The starting design is a 79-residue minibinder that lies with its second strand along a strand of its target, a SpaA-like prealbumin fold domain-containing protein from Streptomyces.

Target sequence: MVLTAAAPALAAPPPAAAGSAKVVLRSTDLDTGAPLPGARFELWRETNDRAGLQSTGRGADERQHDRDCVTDAKGVCTVELLTGETYYALQVAAPAGYEWPDEASTGFDLGAAAARDGFVLNVPNRRPGTAYSGWIRVRKKDAKTGTPLHGAVFELWKETNGTTGLKTGGVDADQRVRPGCATDADGTCAFEGLADGGYFLVEKDVPEGYVMPKTPVTGPYRLDAASGRQLVLTVHNKRAEPIPLEEKGAAADEGTREGGRRARTERPGAPVE

Starting binder sequence: MKIYTLRVIKKEDGEPIDAEGTSIENLLQVGNDSENGLKFTITSPDGFELTHSKEDKTEEIKEELRKLAKELKELIEKA

Computed backbone of the complex, before any changes:
């Protein structure tokens, strides 16, 4: 019998080199979450510092691998990519009977952790002729004054896995319908073209000077014929309270070594991820 | 043209999230289904309010709320 032992974990290494990550591309029905065979993807690495994918012409981004990644009967295909880079999955064929997604390319970053953990990218596809007449309008207001706030950013997700609550990771994740909607000068953004179903609203960013909620996910919100397929939501943010300088400064009197970045300009806490 | 409003009070900080729509049934479902809500109030176009504390999670109470909302809607439509 041949014995194979796992190599021991390496000692604390020199400066990190880029690792290789297993990336799973998953194609799904937007409305049901069902896995879809036959979606075809090209993988591209961002190399030109221009926003978005440039797949043709002078200075185009760099195509990875010379074969397309085609989803199998489980709706997945797998590639290996180097971490520390930004990539695009460009869909070049839809599953039979499906329209293209609203955007043909999907950008993603592979951080160092992906070398250990892998990475799953979900790409939903729409059926032609499905009624997409629903909408959700979101308004953002200051919690104290009711003043409309621009610059809040929301995502919208559709419940597709039958489990309670929003699930954003793994092969059975819910479907992200829209990657971002920023409130305008009237404090409003809208998600249009929605099919019937349950939706979660995720607050991804708050206006400058405001506090990110501890629980930035709300819902589910159901759109159906009985509901009129439309909903207006109002979300409130609290303004960050200034920290009195005297209470902090007095405690740090001994050996004041630091440069005295006394008034840290605070954004609300880091975005929820 | 008859607009109902919903206010859900969030567990984490007591702050509201509000919704409006023409279907009391939809807003009741949103209120009942809210995973991070402590309580909710639905206000009819005429100013009547239905308030429910979500600490009581039984399906029997949720069904009673659906029946009351249907009765309220019928009364408002007949007025």
């Amino acid at each position: 019998m041949v014995l194979t032992a796992a190599a021991p974990a390496l000692a604390a290494p020199p400066p990190a080199a880029a690792g290789s990550a297993k990336v799973v591309l998953r194609s799904t029905d937007l409305d049901t979450g069902a896995p879809l065979p036959g979606a075809r993807f090209e993988l591209w690495r961002e190399t030109n510092d221009r926003a978005g994918l440039q797949s043709t012409g002078r200075g185009a981004d760099e195509r990875q691998h010379d074969r397309d990644c085609v989803t199998d009967a489980k709706g997945v295909c797998t590639v290996e990519l180097l971490t520390g880079e930004t990539y695009y999955a460009l869909q070049v064929a839809a599953p039979a009977g499906y329209e293209w997604p609203d955007e043909a390319s999907t950008g993603f970053d592979l951080g160092a952790a992906a070398a250990r953990d892998g990475f799953v990218l979900n790409v939903p596809n729409r059926r032609p002729g499905t009624a997409y007449s629903g909408w959700i309008r979101v308004r953002k207001k200051d919690a104290k004054t009711g003043t409309p706030l621009h610059g809040a950013v929301f995502e919208l997700w559709k419940e597709t896995n039958g489990t309670t609550g929003l699930k954003t990771g793994g092969v059975d994740a819910d479907q992200r319908v829209r990657p971002g909607c920023a409130t305008d000068a009237d404090g409003t953004c809208a998600f249009e073209g929605l099919a019937d179903g349950g939706y979660f609203l995720v607050e991804k960013d708050v206006p400058e000077g405001y506090v990110m909620p501890k629980t930035p996910v709300t819902g589910p919100y159901r759109l159906d014929a009985a509901s009129g397929r439309q909903l207006v939501l109002t979300v409130h943010n609290k303004r960050a309270e200034p920290i009195p300088l005297e209470e902090k400064g007095a405690a740090a009197d001994e050996g004041t070594r630091e440069g005295g970045r006394r008034a840290r300009t605070e954004r609300p806490g880091a975005p929820v991820e | 043209m008859k607009i109902y409003t919903l206010r859900v009070i969030k567990k984490e900080d007591g702050e509201p999230i509000d919704a409006e729509g023409t279907s009391i049934e939809n807003l009741l479902q949103v209120g009942n289904d809210s995973e991070n809500g402590l309580k909710f109030t639905i206000t009819s176009p005429d100013g009547f309010e239905l308030t429910h504390s979500k600490e009581d999670k039984t399906e029997e109470i949720k069904e009673e709320l659906r029946k009351l909302a249907k009765e309220l809607k019928e009364l408002i439509e007949k007025a």

All structures here are predicted, and every change in binding is computed from them rather than measured.

Binder residues D18 and E20 pair backbone to backbone with the target's T234 and V232, while binder E15 and E20 form salt bridges with target K238 and R139. Alongside, the binder's first helix rests on target P220, Y221 and R222, and its loops reach target K214, T215 and A226. This is the first working design, the one against which a variant is judged.

Trial 1 makes the swap E15T in the binder's second strand, where the glutamate lies against target K238 and pairs with its charge. Predicted affinity is higher, and E15T joins the working design. The threonine gives up the salt bridge but touches both K238 and A143 on the target. Binder D13 also settles against K238, while binder E12 loses its hold on target T215 and binder E35 its hydrogen bond to target G165. Threonine's branched side chain suits strands, which may outweigh these losses.

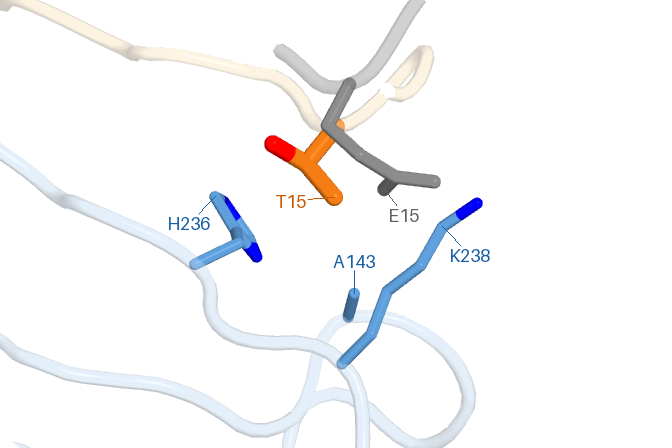
E15T, with the old side chain in gray, the new one in orange, and target A143, H236 and K238 in blue. Throughout, dashed lines are the polar contacts of just the one model drawn; the discussion ignores those that don't recur across predictions.

Trial 2 combines R7N/N26L. Binder R7, in the first strand, has no lasting contact with the target; N26, in the first helix, hydrogen-bonds to the backbone of target R222 and touches S227. The variant has far lower predicted affinity and is set aside. It cannot be placed reliably on the target. Leucine's side chain cannot make that hydrogen bond, a plausible cause, though R7N may contribute.

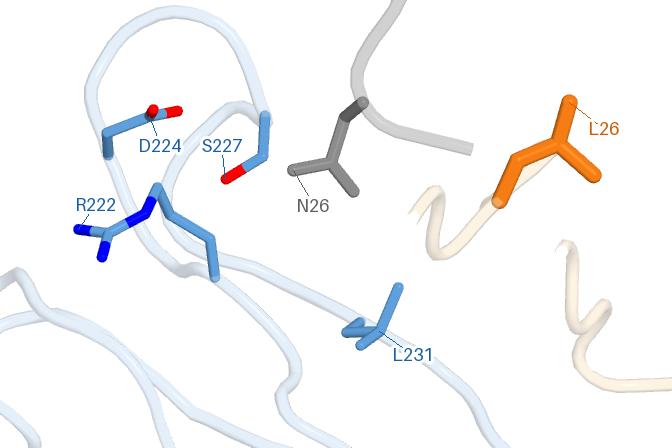
N26L laid onto the earlier design's pose, near target R222, D224, S227 and L231.

Trial 3 tries D13Q in a binder loop, where the aspartate leans on target K238 and hydrogen-bonds to it through its own backbone. Predicted affinity is much lower, so D13 stays. No convincing bound arrangement emerges. Glutamine is longer and neutral, so it may lose attraction to the lysine or support the loop's turn less well.

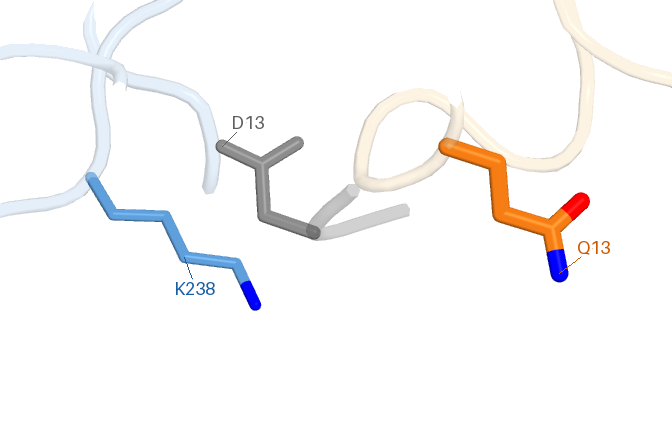
D13Q overlaid on the earlier design's pose, beside target K238.

In trial 4, V30A shortens a side chain of the binder's first helix that rests on target Y221. Predicted affinity is far higher, and the working design becomes E15T/V30A. Alanine still touches Y221. Binder T22 gains hydrogen bonds to the backbone of target A226 and S227, and binder E12 regains one to target T215, though binder N26 no longer rests on S227. The smaller side chain probably lets the binder seat more comfortably over the tyrosine, bringing polar groups elsewhere into reach.

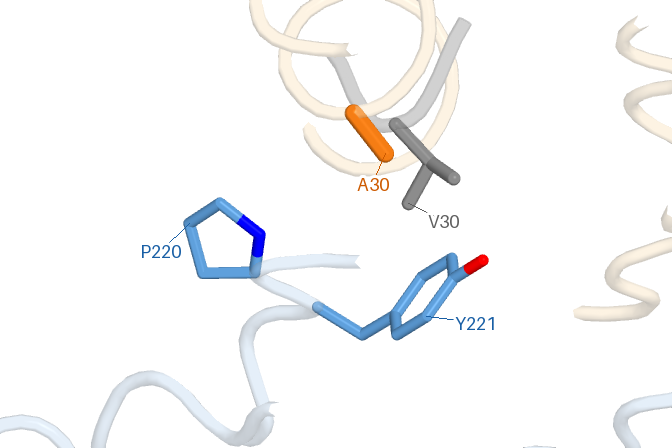
V30A with target P220 and Y221.

Trial 5 puts E20F in the second strand, replacing the glutamate that bridges to target R139 and pairs with the backbone of target V232. The result is far lower predicted affinity, and the swap is dropped. The variant's position on the target is uncertain. Phenylalanine could in principle keep the backbone pairing, so the lost negative charge or the ring's bulk is the likelier problem.

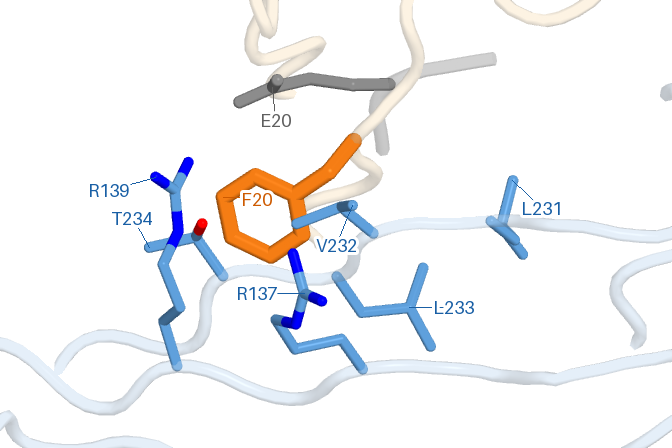
E20F laid onto the earlier design's pose, with target R137, R139 and L231 through T234.

Trial 6 applies D13Q to the working design that now includes V30A. Binder D13 still touches target K238 and bonds to it through its backbone. Predicted affinity is again much lower, and the aspartate is retained. Once more there is no dependable placement, suggesting that the preference for aspartate over glutamine holds with either residue at binder position 30.

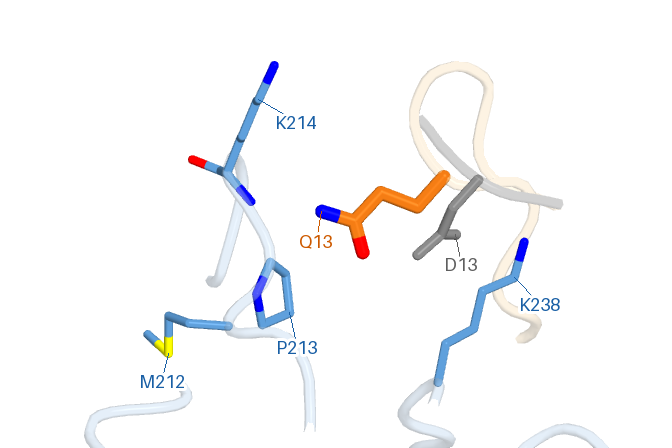
D13Q overlaid on the earlier design's pose, with target M212, P213, K214 and K238.

Trial 7 pairs K10Y/D33S. Binder K10, in the first strand, only grazes target P213 and T215, and binder D33, in the first helix, brushes target G219 and P220. Predicted affinity comes out far lower, and neither swap is kept. No trustworthy complex is predicted. Such light contacts do not explain so large a loss, and either swap could be responsible.

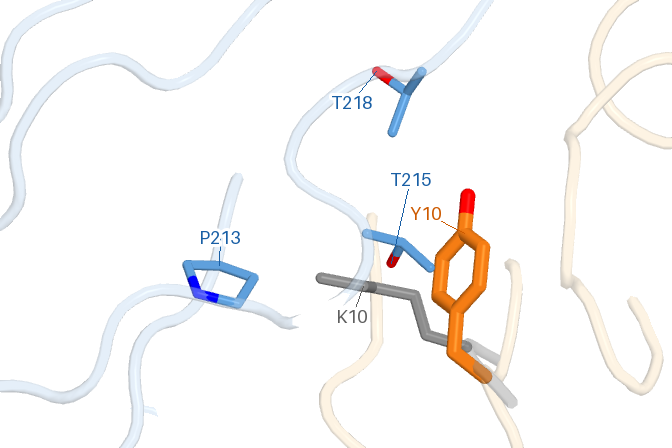
K10Y with target P213, T215 and T218.

Trial 8 makes A19K/S23Y. Binder A19 sits in the second strand against target Y221, and binder S23 lies in a loop against target A226 and S227. The pair gives much lower predicted affinity, leaving the working design unchanged. The variant finds no clear seat on the target. Both swaps put large side chains where small ones fit, so crowding at either site is a reasonable guess.

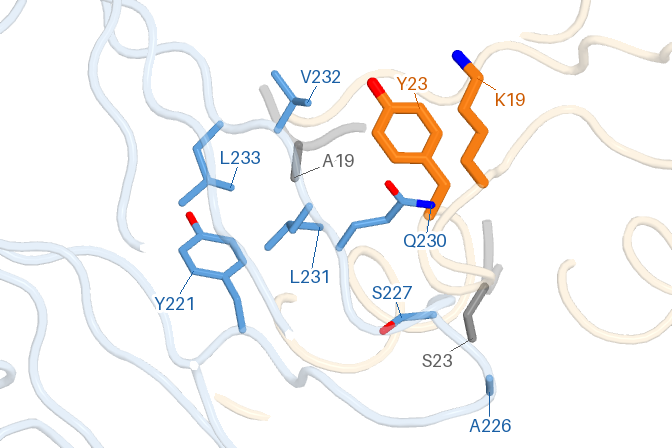
A19K/S23Y laid onto the earlier design's pose, near target Y221, A226, S227 and L231.

Trial 9 makes S34D/K57L at two binder loop positions, neither in regular contact with the target. Predicted affinity is higher, and both swaps are carried forward. D34 now hydrogen-bonds to target T218, while L57 still makes no lasting contact. A carboxylate is a good hydrogen-bond acceptor and reaches farther than serine's hydroxyl. That may explain the gain, but with neither swap tested alone, the credit belongs to the pair.

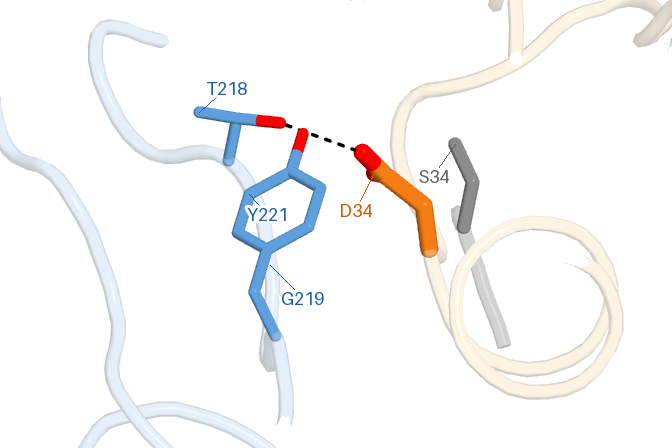
S34D with target T218, G219 and Y221.

Trial 10 tries E12Y. This binder loop glutamate lies against target P213 and K214, hydrogen-bonding to the backbone of K214 and T215 and to the T215 side chain. With tyrosine, predicted affinity is far lower, so E12 remains. Y12 merely skims K214, and binder A19, S23 and N26 lose their packing against target Y221, A226 and R222, respectively. The carboxylate appears to anchor the loop through bonds that tyrosine cannot reproduce, with effects across the interface.

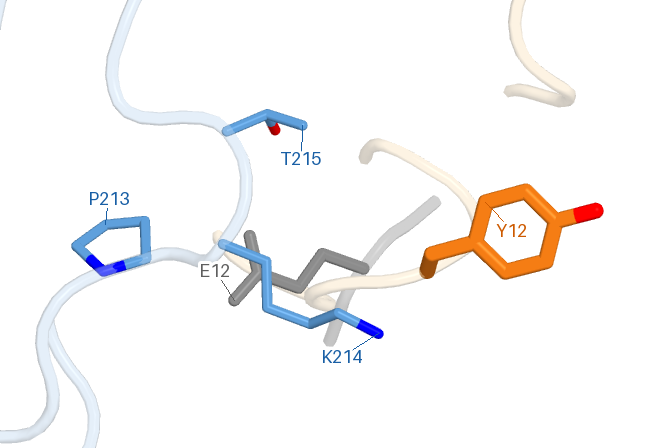
E12Y with target P213, K214 and T215.

Trial 11 takes N26L on its own. In the working design, this asparagine touches target R222 and hydrogen-bonds to target D224. Predicted affinity is much lower, and the swap is discarded. As in trial 2, the binder cannot be positioned with confidence. N26L is therefore enough to do the damage here, probably because leucine offers no hydrogen bond to this polar patch.

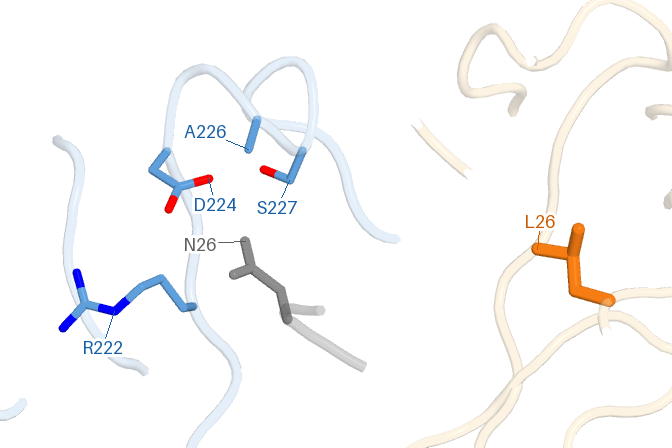
N26L overlaid on the earlier design's pose, near target R222, D224, A226 and S227.

In trial 12, P16L replaces a second-strand proline that rests on target H236 and bonds to it through its own backbone. Far lower predicted affinity follows, and the proline stays. Leucine still touches H236 and pairs with its backbone, but the binder shifts. Binder D13, D18 and N26 gain contacts with target K214, H236 and Y221, respectively. Meanwhile binder E12 loses target P213 and its bond to the K214 backbone, and binder T15 leaves target K238. Proline's rigid ring may hold the strand and preceding loop in a more favorable alignment.

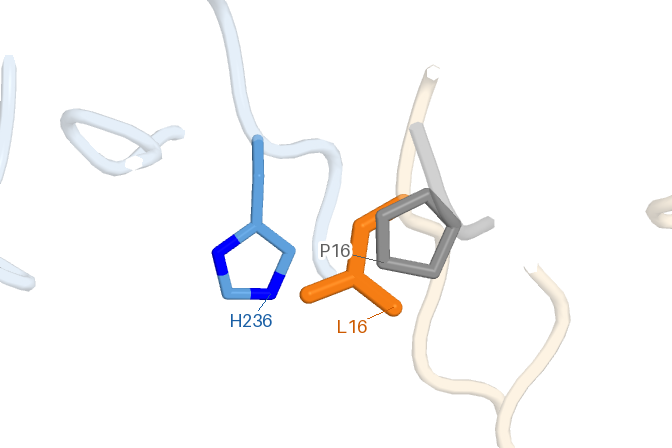
P16L beside target H236.

Trial 13 combines A19K/D33E. Binder A19 touches target Y221, while binder D33 makes only glancing contact with target G219 and P220. Predicted affinity is much lower, and neither swap is adopted. No reliable binding arrangement appears. Both variants containing A19K fare badly, which suggests that a long, charged side chain fits poorly beside Y221, although A19K is never isolated.

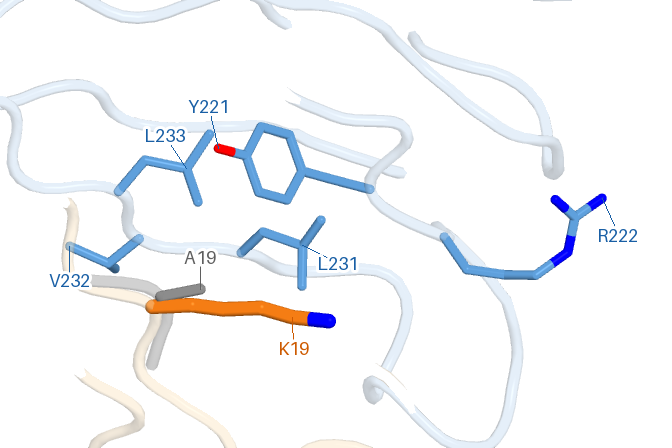
A19K with target Y221, R222 and L231 through L233.

Trial 14 makes E20T/N36Y. Binder E20 holds target R139 by a salt bridge and V232 by backbone pairing; binder N36, in a loop, hydrogen-bonds to the backbone of target V217. This variant's predicted affinity is far lower, and the working design stands. Its placement is unresolved. Threonine, like phenylalanine, cannot pair with the arginine's charge, a possible common cause, but replacing N36 could matter as much.

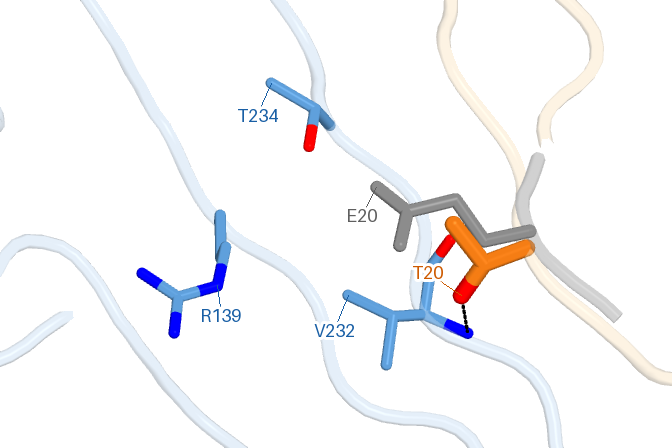
E20T with target R139, V232 and T234.

The best design of the series is the one from trial 9, E15T/V30A/S34D/K57L, with far higher predicted affinity than the start and a confidently modelled interface.

Final binder sequence: MKIYTLRVIKKEDGTPIDAEGTSIENLLQAGNDDENGLKFTITSPDGFELTHSKEDLTEEIKEELRKLAKELKELIEKA

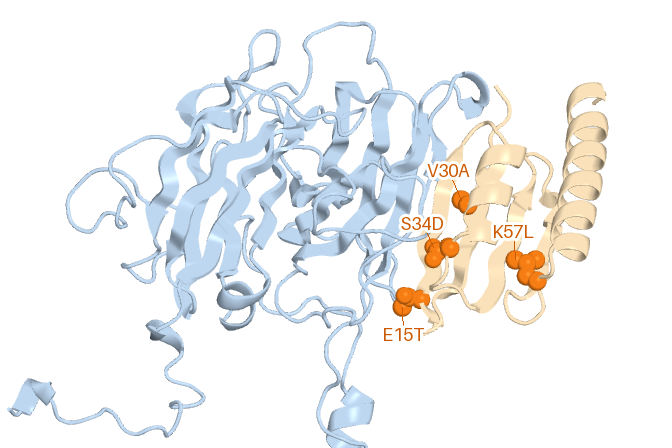
The final complex, with the target in pale blue, the binder in pale orange, and side chains that differ from the start as orange spheres.

For this target, the predictions favor a binder strand paired with target V232 and T234, flanked by well-placed polar groups. Along that strand, they favor threonine at binder position 15 against target K238, proline at 16 against target H236, and glutamate at 20 facing target R139. The preceding binder loop does best with acidic residues: E12 to grip target K214 and T215, and D13 beside target K238.

Over target Y221, small side chains are preferred, clearly alanine at binder position 30 and more tentatively at 19. Binder position 26 calls for a hydrogen-bonding side chain such as asparagine near target R222 and D224. Paired swaps give weaker support to a small binder S23 by target A226, and to binder D34 and N36 bonding with target T218 and V217.

The changes to avoid are aromatic or hydrophobic replacements for the polar anchors, loss of the acids at binder positions 12, 13 and 20, leucine in place of the proline, and added bulk where the binder lies close to the target.